# Nanobody substitutions against holo-[acyl-carrier-protein] synthase

The target is holo-[acyl-carrier-protein] synthase from Streptomycetaceae.

Target sequence: MNQPLIGVDLVPLSRVDELLDPGIGPLLRKYLSPEELTVSRTPDGAPDQSRIAGRLAAKEAVFKLLGAVGRPVPWQGIEVLRGPGGRPGIRLSGRAAELARAAGLGPIDVSISHDAGFAIAVATSSSARSAPSLPAPSHPATSPDHSTSQQSATPKGMP

Starting nanobody, numbered sequentially along the chain: QVQLQESGGGLVQPGGSLRLSCAASGLNIDFNYMSWYRQAPGKERELVATTTAFNTMPQYADSVKGRFTISRDNAKNTVSLQMNSLKPEDTAVYYCNLARFDSDDGEEYWGQGTQVTVSS

Folding the sequences together gives this model.
């Protein structure tokens, strides 16, 4: 009983320009792992806008497969690396890996294309489980107290 | 001090429209996940809509697809939820949520909520 799953997202190259000013800075290093940064350069060593946009689109497409959109999953937990034959491959770690295991996902495949000022990524997998209308995953301790708590003035580690 | 303040809730007849707004202070919403959740009496809180980091393909709960639209205005540091074709089952307290994209500990912030009531 395998259920095919598809995630898709677009990233405008112009938004990547915002992350590249100036160059590969601290913000991009929060999105991309060191290994991802290594493979996102032109032969001259400069940041490759197109490869960066493709990886960001792929990460978002994978978030959709995981059902992680709106949940605090670090982007570095979904790595888009070079796989066999130069095709993109996905490596999951941390909370992303936990969500994939809980969803019963098989191997994740991804395809990336660029056109018209966008990178587009499609991510696919299959799940051994049906994707029924189950209740949302059990709420972690991150739910706000029933409106008696203000947001913290200084956030401590997130739930 | 990060604060999220919702507004725009109220009483509306079925088939009507409302626009919710969430103003953020203390943190820039750009590149963070901004979401709307709702909680009806006696039910668990559920995700309604969320932006993505690049705000190109927002996600919606199946129950609101085609009727609700989330949008953000980064210059005003606000996120909005346009709610059309409202139904009695949309009655709930609506909460704005900001989730940090880069936090290993799942750092997130919540507003106090705004009531939406849909009744004839």
């Amino acid at each position: 009983m395998n259920q095919p799953l598809i995630g898709v997202d677009l990233v405008p190259l112009s938004r990547v320009d915002e992350l590249l000013d100036p160059g590969i800075g601290p913000l991009l290093r929060k999105y991309l792992s060191p290994e991802e940064l290594t493979v996102s350069r032109t032969p001259d060593g400069a940041p490759d806008q197109s490869r960066i946009a493709g990886r960001l689109a792929a990460k978002e497409a994978v978030f959709k497969l995981l059902g992680a959109v709106g949940r605090p999953v670090p982007w570095q937990g979904i790595e888009v690396l070079r796989g066999p034959g130069g095709r993109p491959g996905i490596r999951l770690s941390g909370r992303a890996a936990e969500l994939a295991r809980a969803a019963g996902l098989g191997p994740i495949d991804v395809s990336i294309s660029h056109d018209a000022g966008f990178a587009i990524a499609v991510a696919t997998s299959s799940s051994a489980r049906s994707a029924p209308s189950l209740p949302a995953p059990s709420h972690p301790a991150t739910s706000p107290d029933h409106s008696t708590s203000q947001q913290s003035a200084t956030p401590k580690g997130m739930p | 001090q990060v604060q999220l303040q919702e507004s725009g809730g109220g009483l509306v007849q079925p088939g009507g429209s409302l626009r919710l707004s969430c103003a953020a202070s203390g943190l820039n919403i750009d590149f963070n996940y901004m979401s709307w959740y709702r909680q009806a009496p006696g039910k668990e809180r559920e995700l309604v809509a969320t932006t993505t980091a690049f705000n190109t393909m927002p996600q919606y709960a199946d129950s609101v697809k085609g009727r609700f639209t989330i949008s953000r205005d980064n210059a005003k540091n606000t996120v909005s939820l346009q709610m059309n074709s409202l139904k009695p089952e949309d009655t709930a307290v609506y909460y704005c949520n900001l989730a940090r994209f880069d936090s290993d500990d799942g750092e997130e912030y919540w507003g106090q909520g705004t009531q939406v009531t849909v009744s004839s």

All structures and binding effects described here are computed predictions rather than measurements.

## Thr56→Asp

Binder Thr56, in CDR2, hydrogen-bonds to the backbone of target Leu10 and rests against Leu10 and Pro12. Following Thr56→Asp, the nanobody is predicted to bind less tightly, so the starting design remains the template. The mutant cannot be placed reliably, possibly because a carboxylate suits this nonpolar patch poorly.

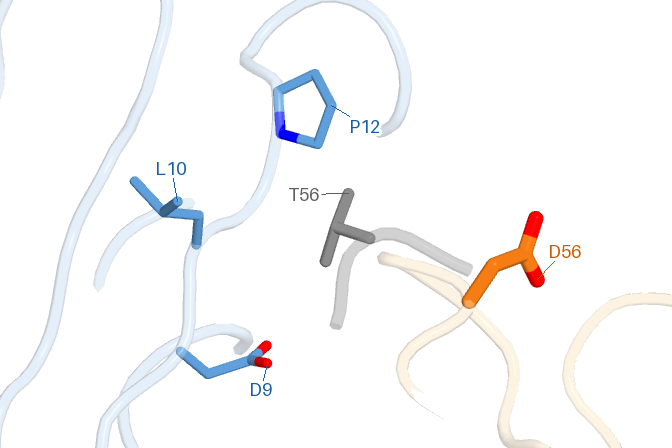
Thr56→Asp, with the old side chain in gray, the new one in orange, and target Asp9, Leu10 and Pro12 in blue. The close-ups each come from a single predicted structure, whose polar contacts are dashed; the text goes by what most predictions agree on, which may be fewer bonds.

## Asp105→Glu

Binder Asp105, in CDR3, has no consistent target contact. Taken on its own, Asp105→Glu appears binding-neutral in the prediction and is not kept. The pose moves, but the longer side chain also finds no steady partner.

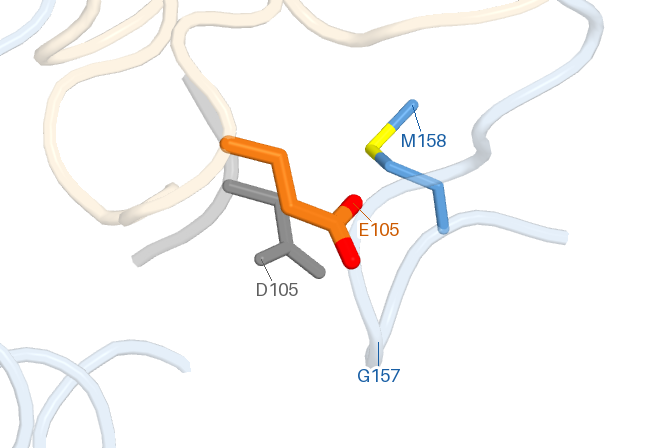
Asp105→Glu with target Gly157 and Met158.

## Met57→His

Binder Met57, in CDR2, lies against target Val8, Asp9 and Leu10. The prediction for Met57→His is sharply reduced binding, and the template stands. No dependable pose emerges. A rigid, polar ring may follow this target strand less well than flexible methionine.

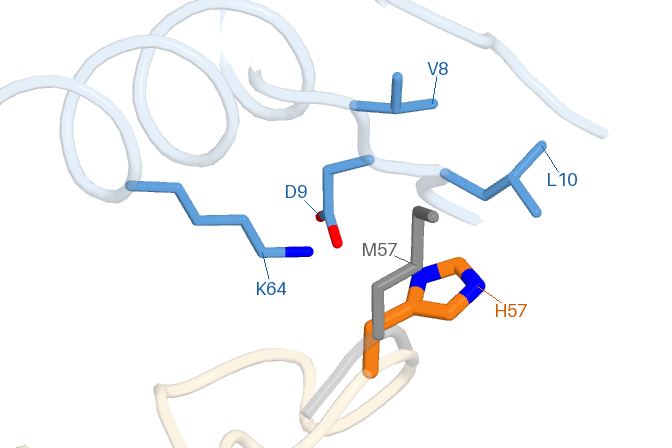
Met57→His with target Val8, Asp9, Leu10 and Lys64.

## Phe54→Tyr

Binder Phe54, in CDR2, sits among target Val11, Arg15, Leu19, Tyr31, Leu56 and Trp75. Following Phe54→Tyr, binding is expected to be much weaker, so phenylalanine stays. The mutant's placement is uncertain, but this largely hydrophobic pocket probably has trouble accommodating an added hydroxyl.

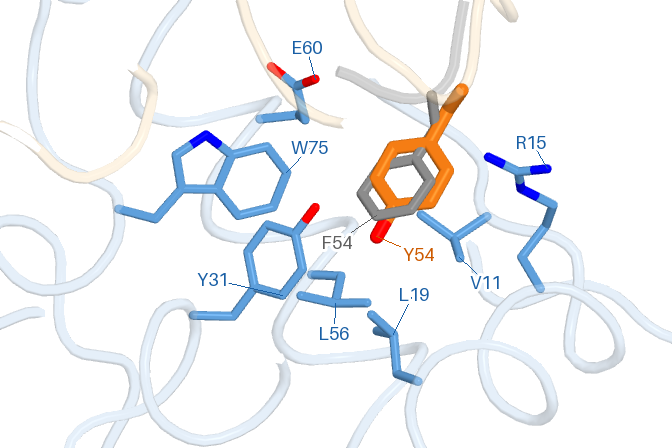
Phe54→Tyr with target Val11, Arg15, Leu19, Tyr31, Leu56 and Trp75.

## Thr52→Asp

Binder Thr52, in CDR2, contacts target Glu60. By itself, Thr52→Asp is predicted to disfavor binding and is dropped. No reliable pose results, and repulsion between the new carboxylate and target Glu60 is a plausible cause.

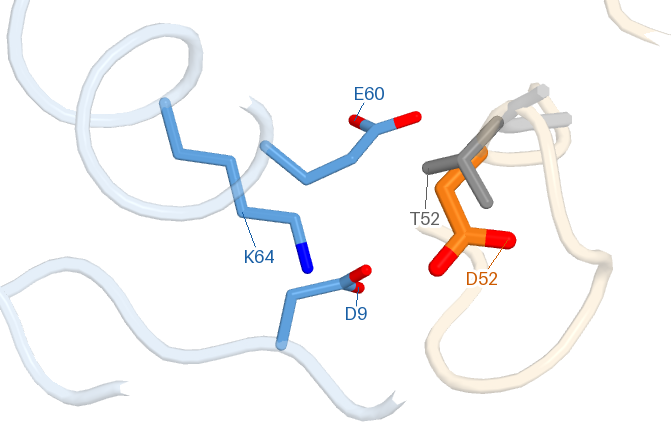
Thr52→Asp with target Asp9, Glu60 and Lys64.

## Met57→Arg

This substitution puts arginine in place of the binder methionine that lies along target Val8, Asp9 and Leu10. The computed effect is a large loss of binding, and methionine is retained. The mutant has no well-defined pose. Together with the histidine result, this suggests that the template's contact with the strand favors a nonpolar side chain.

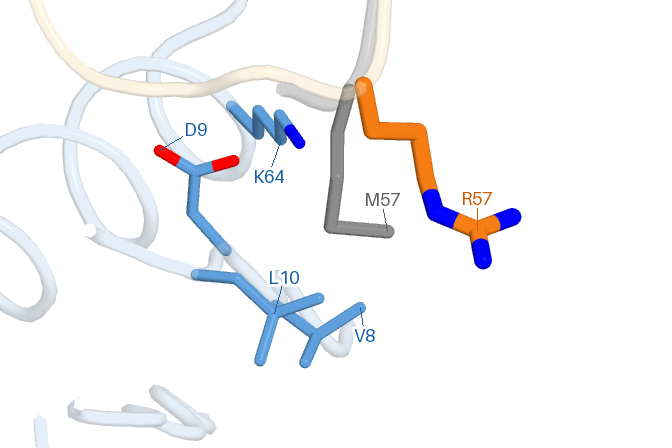
Met57→Arg, overlaid on the template's pose, with target Val8, Asp9, Leu10 and Lys64.

## Tyr33→Trp

Binder Tyr33, in CDR1, leans on target Trp75 and hydrogen-bonds to it. Following Tyr33→Trp, the nanobody is modelled to bind less tightly, and tyrosine stays. The new contacts are uncertain. The indole may be too bulky here, and it lacks tyrosine's hydroxyl.

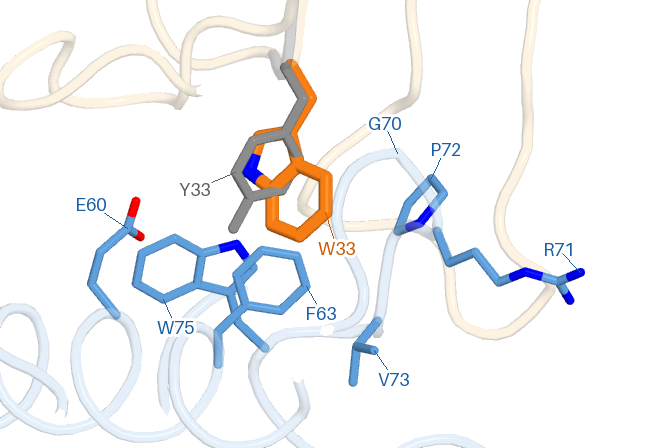
Tyr33→Trp with target Glu60, Phe63, Gly70 and Trp75.

## Glu107→Thr

Binder Glu107, in CDR3, makes no lasting contact with the target. In isolation, Glu107→Thr is predicted to be neutral and is not adopted. In a shifted pose, Thr107 grazes target Pro72 and binder Asp104 meets target Pro74, apparently without net benefit.

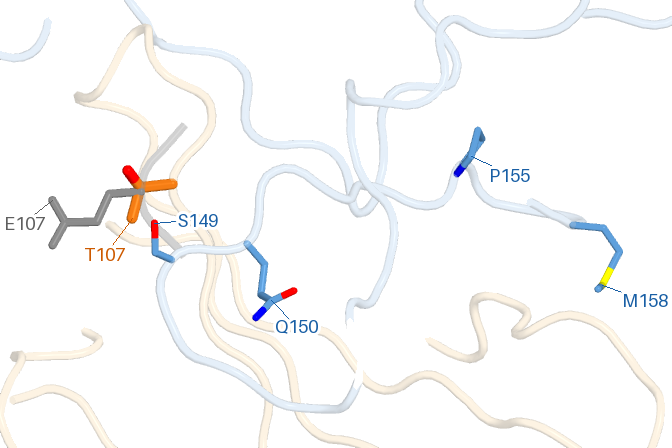
Glu107→Thr with target Ser149, Gln150, Pro155 and Met158.

## Glu108→Asp

Binder Glu108, in CDR3, also lacks a steady target partner. The prediction for Glu108→Asp is reduced binding, so glutamate remains. The mutant has no trustworthy pose, and the contacts do not explain the loss.

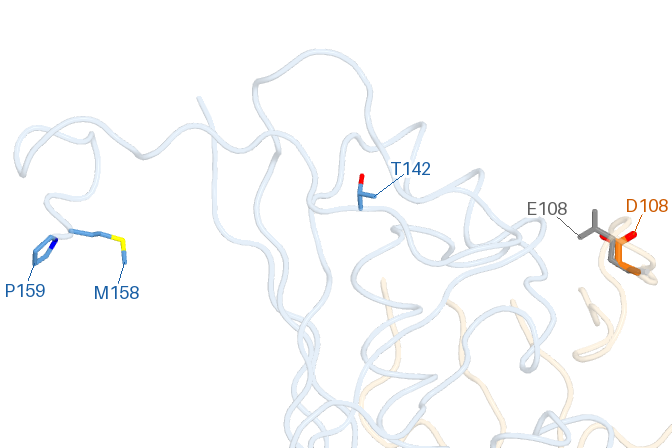
Glu108→Asp with target Thr142, Met158 and Pro159.

## Asp102→Gln

Binder Asp102, in CDR3, rests against target Lys30 and forms a salt bridge with it. Following Asp102→Gln, weaker binding is expected, and the template is unchanged. The mutant cannot be positioned with confidence. Neutral glutamine cannot form the salt bridge, which may account for the loss.

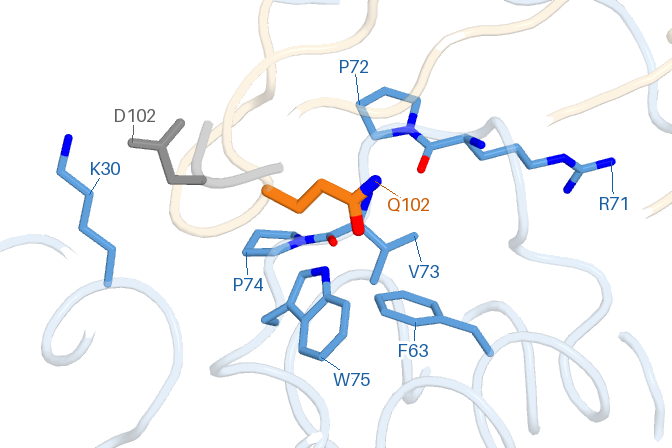
Asp102→Gln, overlaid on the template's pose, with target Lys30, Phe63, Pro74 and Trp75.

## Asp105→Val

Here valine replaces binder Asp105, which has no regular target partner. Taken alone, the substitution is computed to be neutral and is set aside. The pose shifts and the backbone of binder Ala53 gains a hydrogen bond to target Glu60, while Val105 remains unengaged. Position 105 probably tolerates both glutamate and valine because it lies outside the interface.

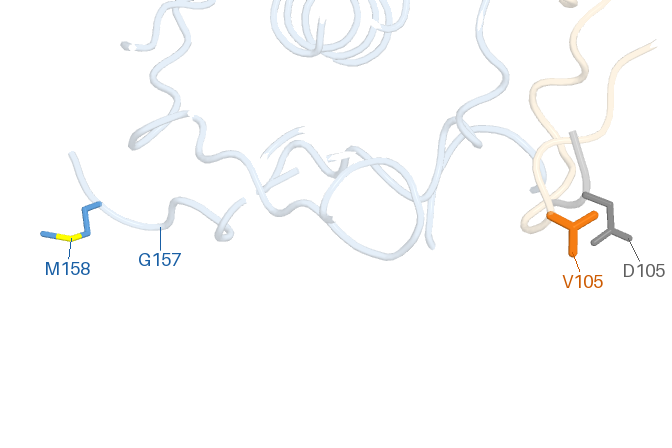
Asp105→Val with target Gly157 and Met158.

## Phe31→Trp

Binder Phe31, in CDR1, nestles against target Leu19, Leu27 and Tyr31. The prediction for Phe31→Trp is essentially unchanged binding, so phenylalanine stays. In an altered pose, Trp31 keeps those partners, reaches target Arg15 and Glu18, and makes a backbone hydrogen bond to target Tyr31. Binder Phe54 loses its contact with target Arg15, which may offset the gains.

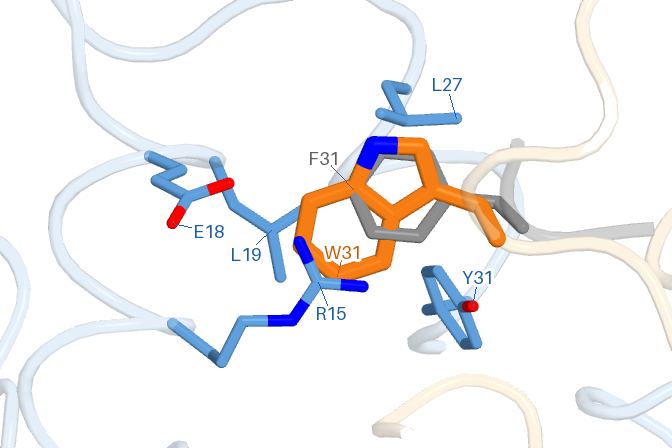
Phe31→Trp with target Arg15, Glu18, Leu19, Leu27 and Tyr31.

## Phe101→Val

Binder Phe101, in CDR3, contacts target Leu27, Lys30, Tyr31 and Trp75. Following Phe101→Val, the nanobody is predicted to bind far more tightly, and this mutant becomes the template.

Val101 sits against target Tyr31, Phe63 and Trp75 and forms a backbone-to-backbone hydrogen bond with Trp75. The pose shifts, and binder Tyr33 gives up its hydrogen bond to target Trp75 while settling against target Glu60, Val69 and Gly70. Binder framework residue Tyr37 loses its hydrogen bond to the target Gly70 backbone, and binder Phe54 leaves target Val11. The smaller side chain plausibly lets the CDR3 backbone approach the target, producing a fit that outweighs these losses.

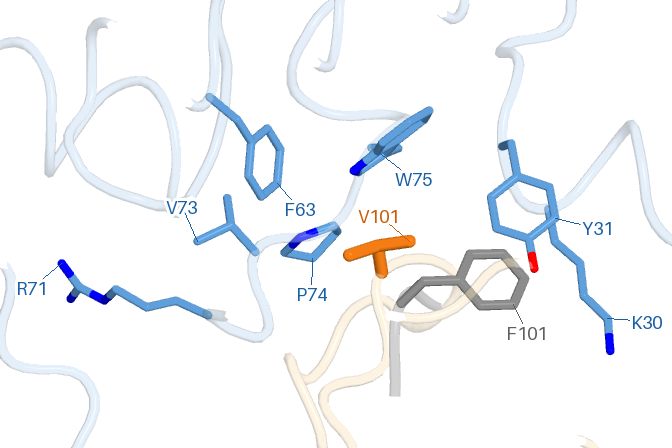
Phe101→Val with target Lys30, Tyr31, Phe63 and Trp75.

## Gly106→Ala

In the Val101 template, binder Gly106 of CDR3 only brushes target Pro72. On its own, Gly106→Ala appears neutral for predicted binding and is not kept. Alanine skims target Pro72 and Arg95, probably too lightly to matter.

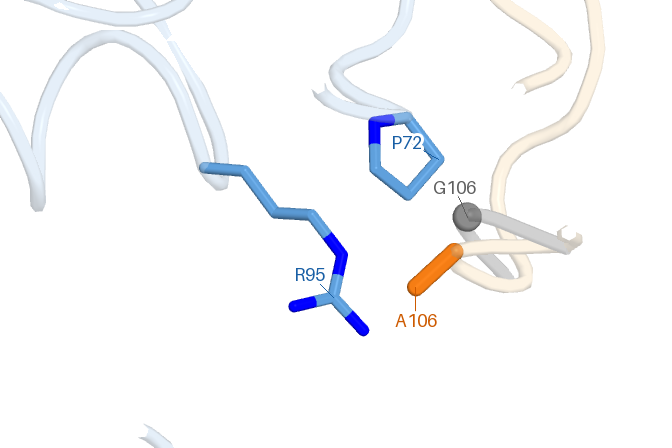
Gly106→Ala, with the template overlaid on the mutant's pose, beside target Pro72 and Arg95.

## Met57→Ser

In the current template, binder Met57 has no steady target contact. The computed result for Met57→Ser is about the same binding, and the template stands. Serine is equally unengaged, and binder Thr56 loses its hydrogen bond to the target Leu10 backbone. The contrast with histidine and arginine likely reflects the changed pose, although serine is untested in the starting design.

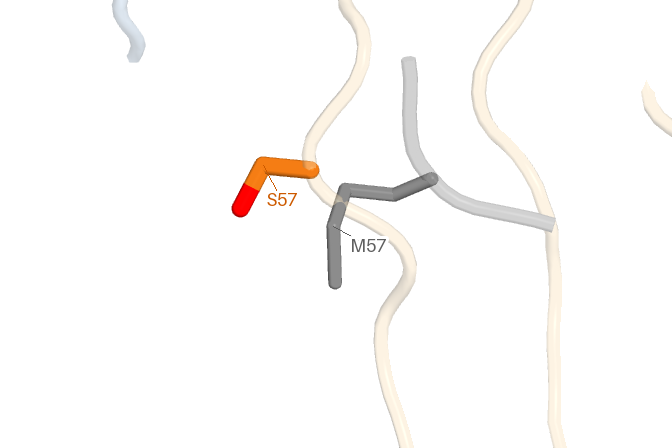
Met57→Ser, with no target residue near enough to be drawn.

## Asp104→His

Binder Asp104, in CDR3, makes glancing contact with target Pro74. Following Asp104→His, the nanobody is expected to bind about as tightly as the template, which is retained. Histidine touches the same proline just as lightly, suggesting that this side chain contributes little. Binder Thr52 loses contact with target Glu60, and binder Thr56 its hydrogen bond to target Leu10, at no evident cost.

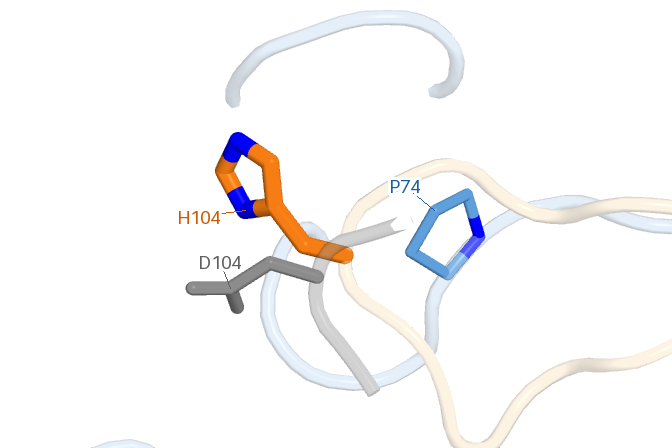
Asp104→His with target Pro74.

## Ala53→Val

Binder Ala53, in CDR2, lies against target Trp75. Taken on its own, Ala53→Val is predicted to favor binding and is carried forward. Val53 keeps that contact, and its backbone hydrogen-bonds to target Arg15. The branched side chain may fill the space beside the indole better and steady the loop for this bond.

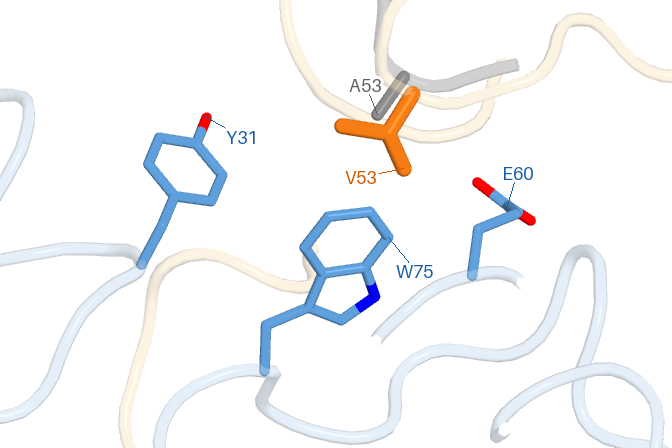
Ala53→Val, with the preceding template overlaid on the mutant's pose, beside target Tyr31, Glu60 and Trp75.

## Phe101→Val with Ala53→Val

The best design carries Phe101→Val and Ala53→Val. Its predicted binding is far better than that of the starting nanobody, and its interface is modelled with moderate confidence.

Final sequence: QVQLQESGGGLVQPGGSLRLSCAASGLNIDFNYMSWYRQAPGKERELVATTTVFNTMPQYADSVKGRFTISRDNAKNTVSLQMNSLKPEDTAVYYCNLARVDSDDGEEYWGQGTQVTVSS

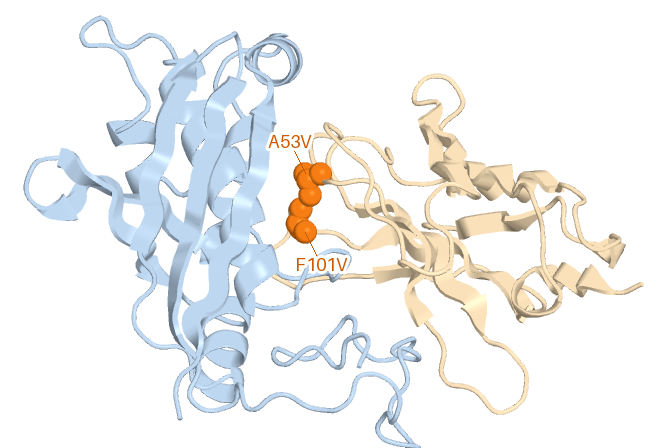
The final complex, with the target in pale blue, the binder in pale orange, and the substituted Val53 and Val101 side chains as orange spheres.

The predictions favor compact, branched hydrophobic side chains at binder positions 53 and 101, both against target Trp75, with backbone hydrogen bonds to target Arg15 and Trp75, respectively. Aromatic residues carry much of the remaining interface. Binder position 54 prefers phenylalanine to tyrosine among target Leu19, Leu56 and Trp75, while position 31 accepts phenylalanine or tryptophan. Binder position 33 prefers tyrosine to tryptophan, and in the final model it hydrogen-bonds to target Glu60.

On the binder's polar side, the predictions favor keeping Thr52, Thr56, Glu108 and Asp102, although the last contacts target Lys30 without a salt bridge in the final model. The substitutions tried at binder positions 104 to 107 make little difference. The predictions argue against aspartate at binder positions 52, 56 and 108, and against histidine or arginine at 57 when that residue lies along the target strand.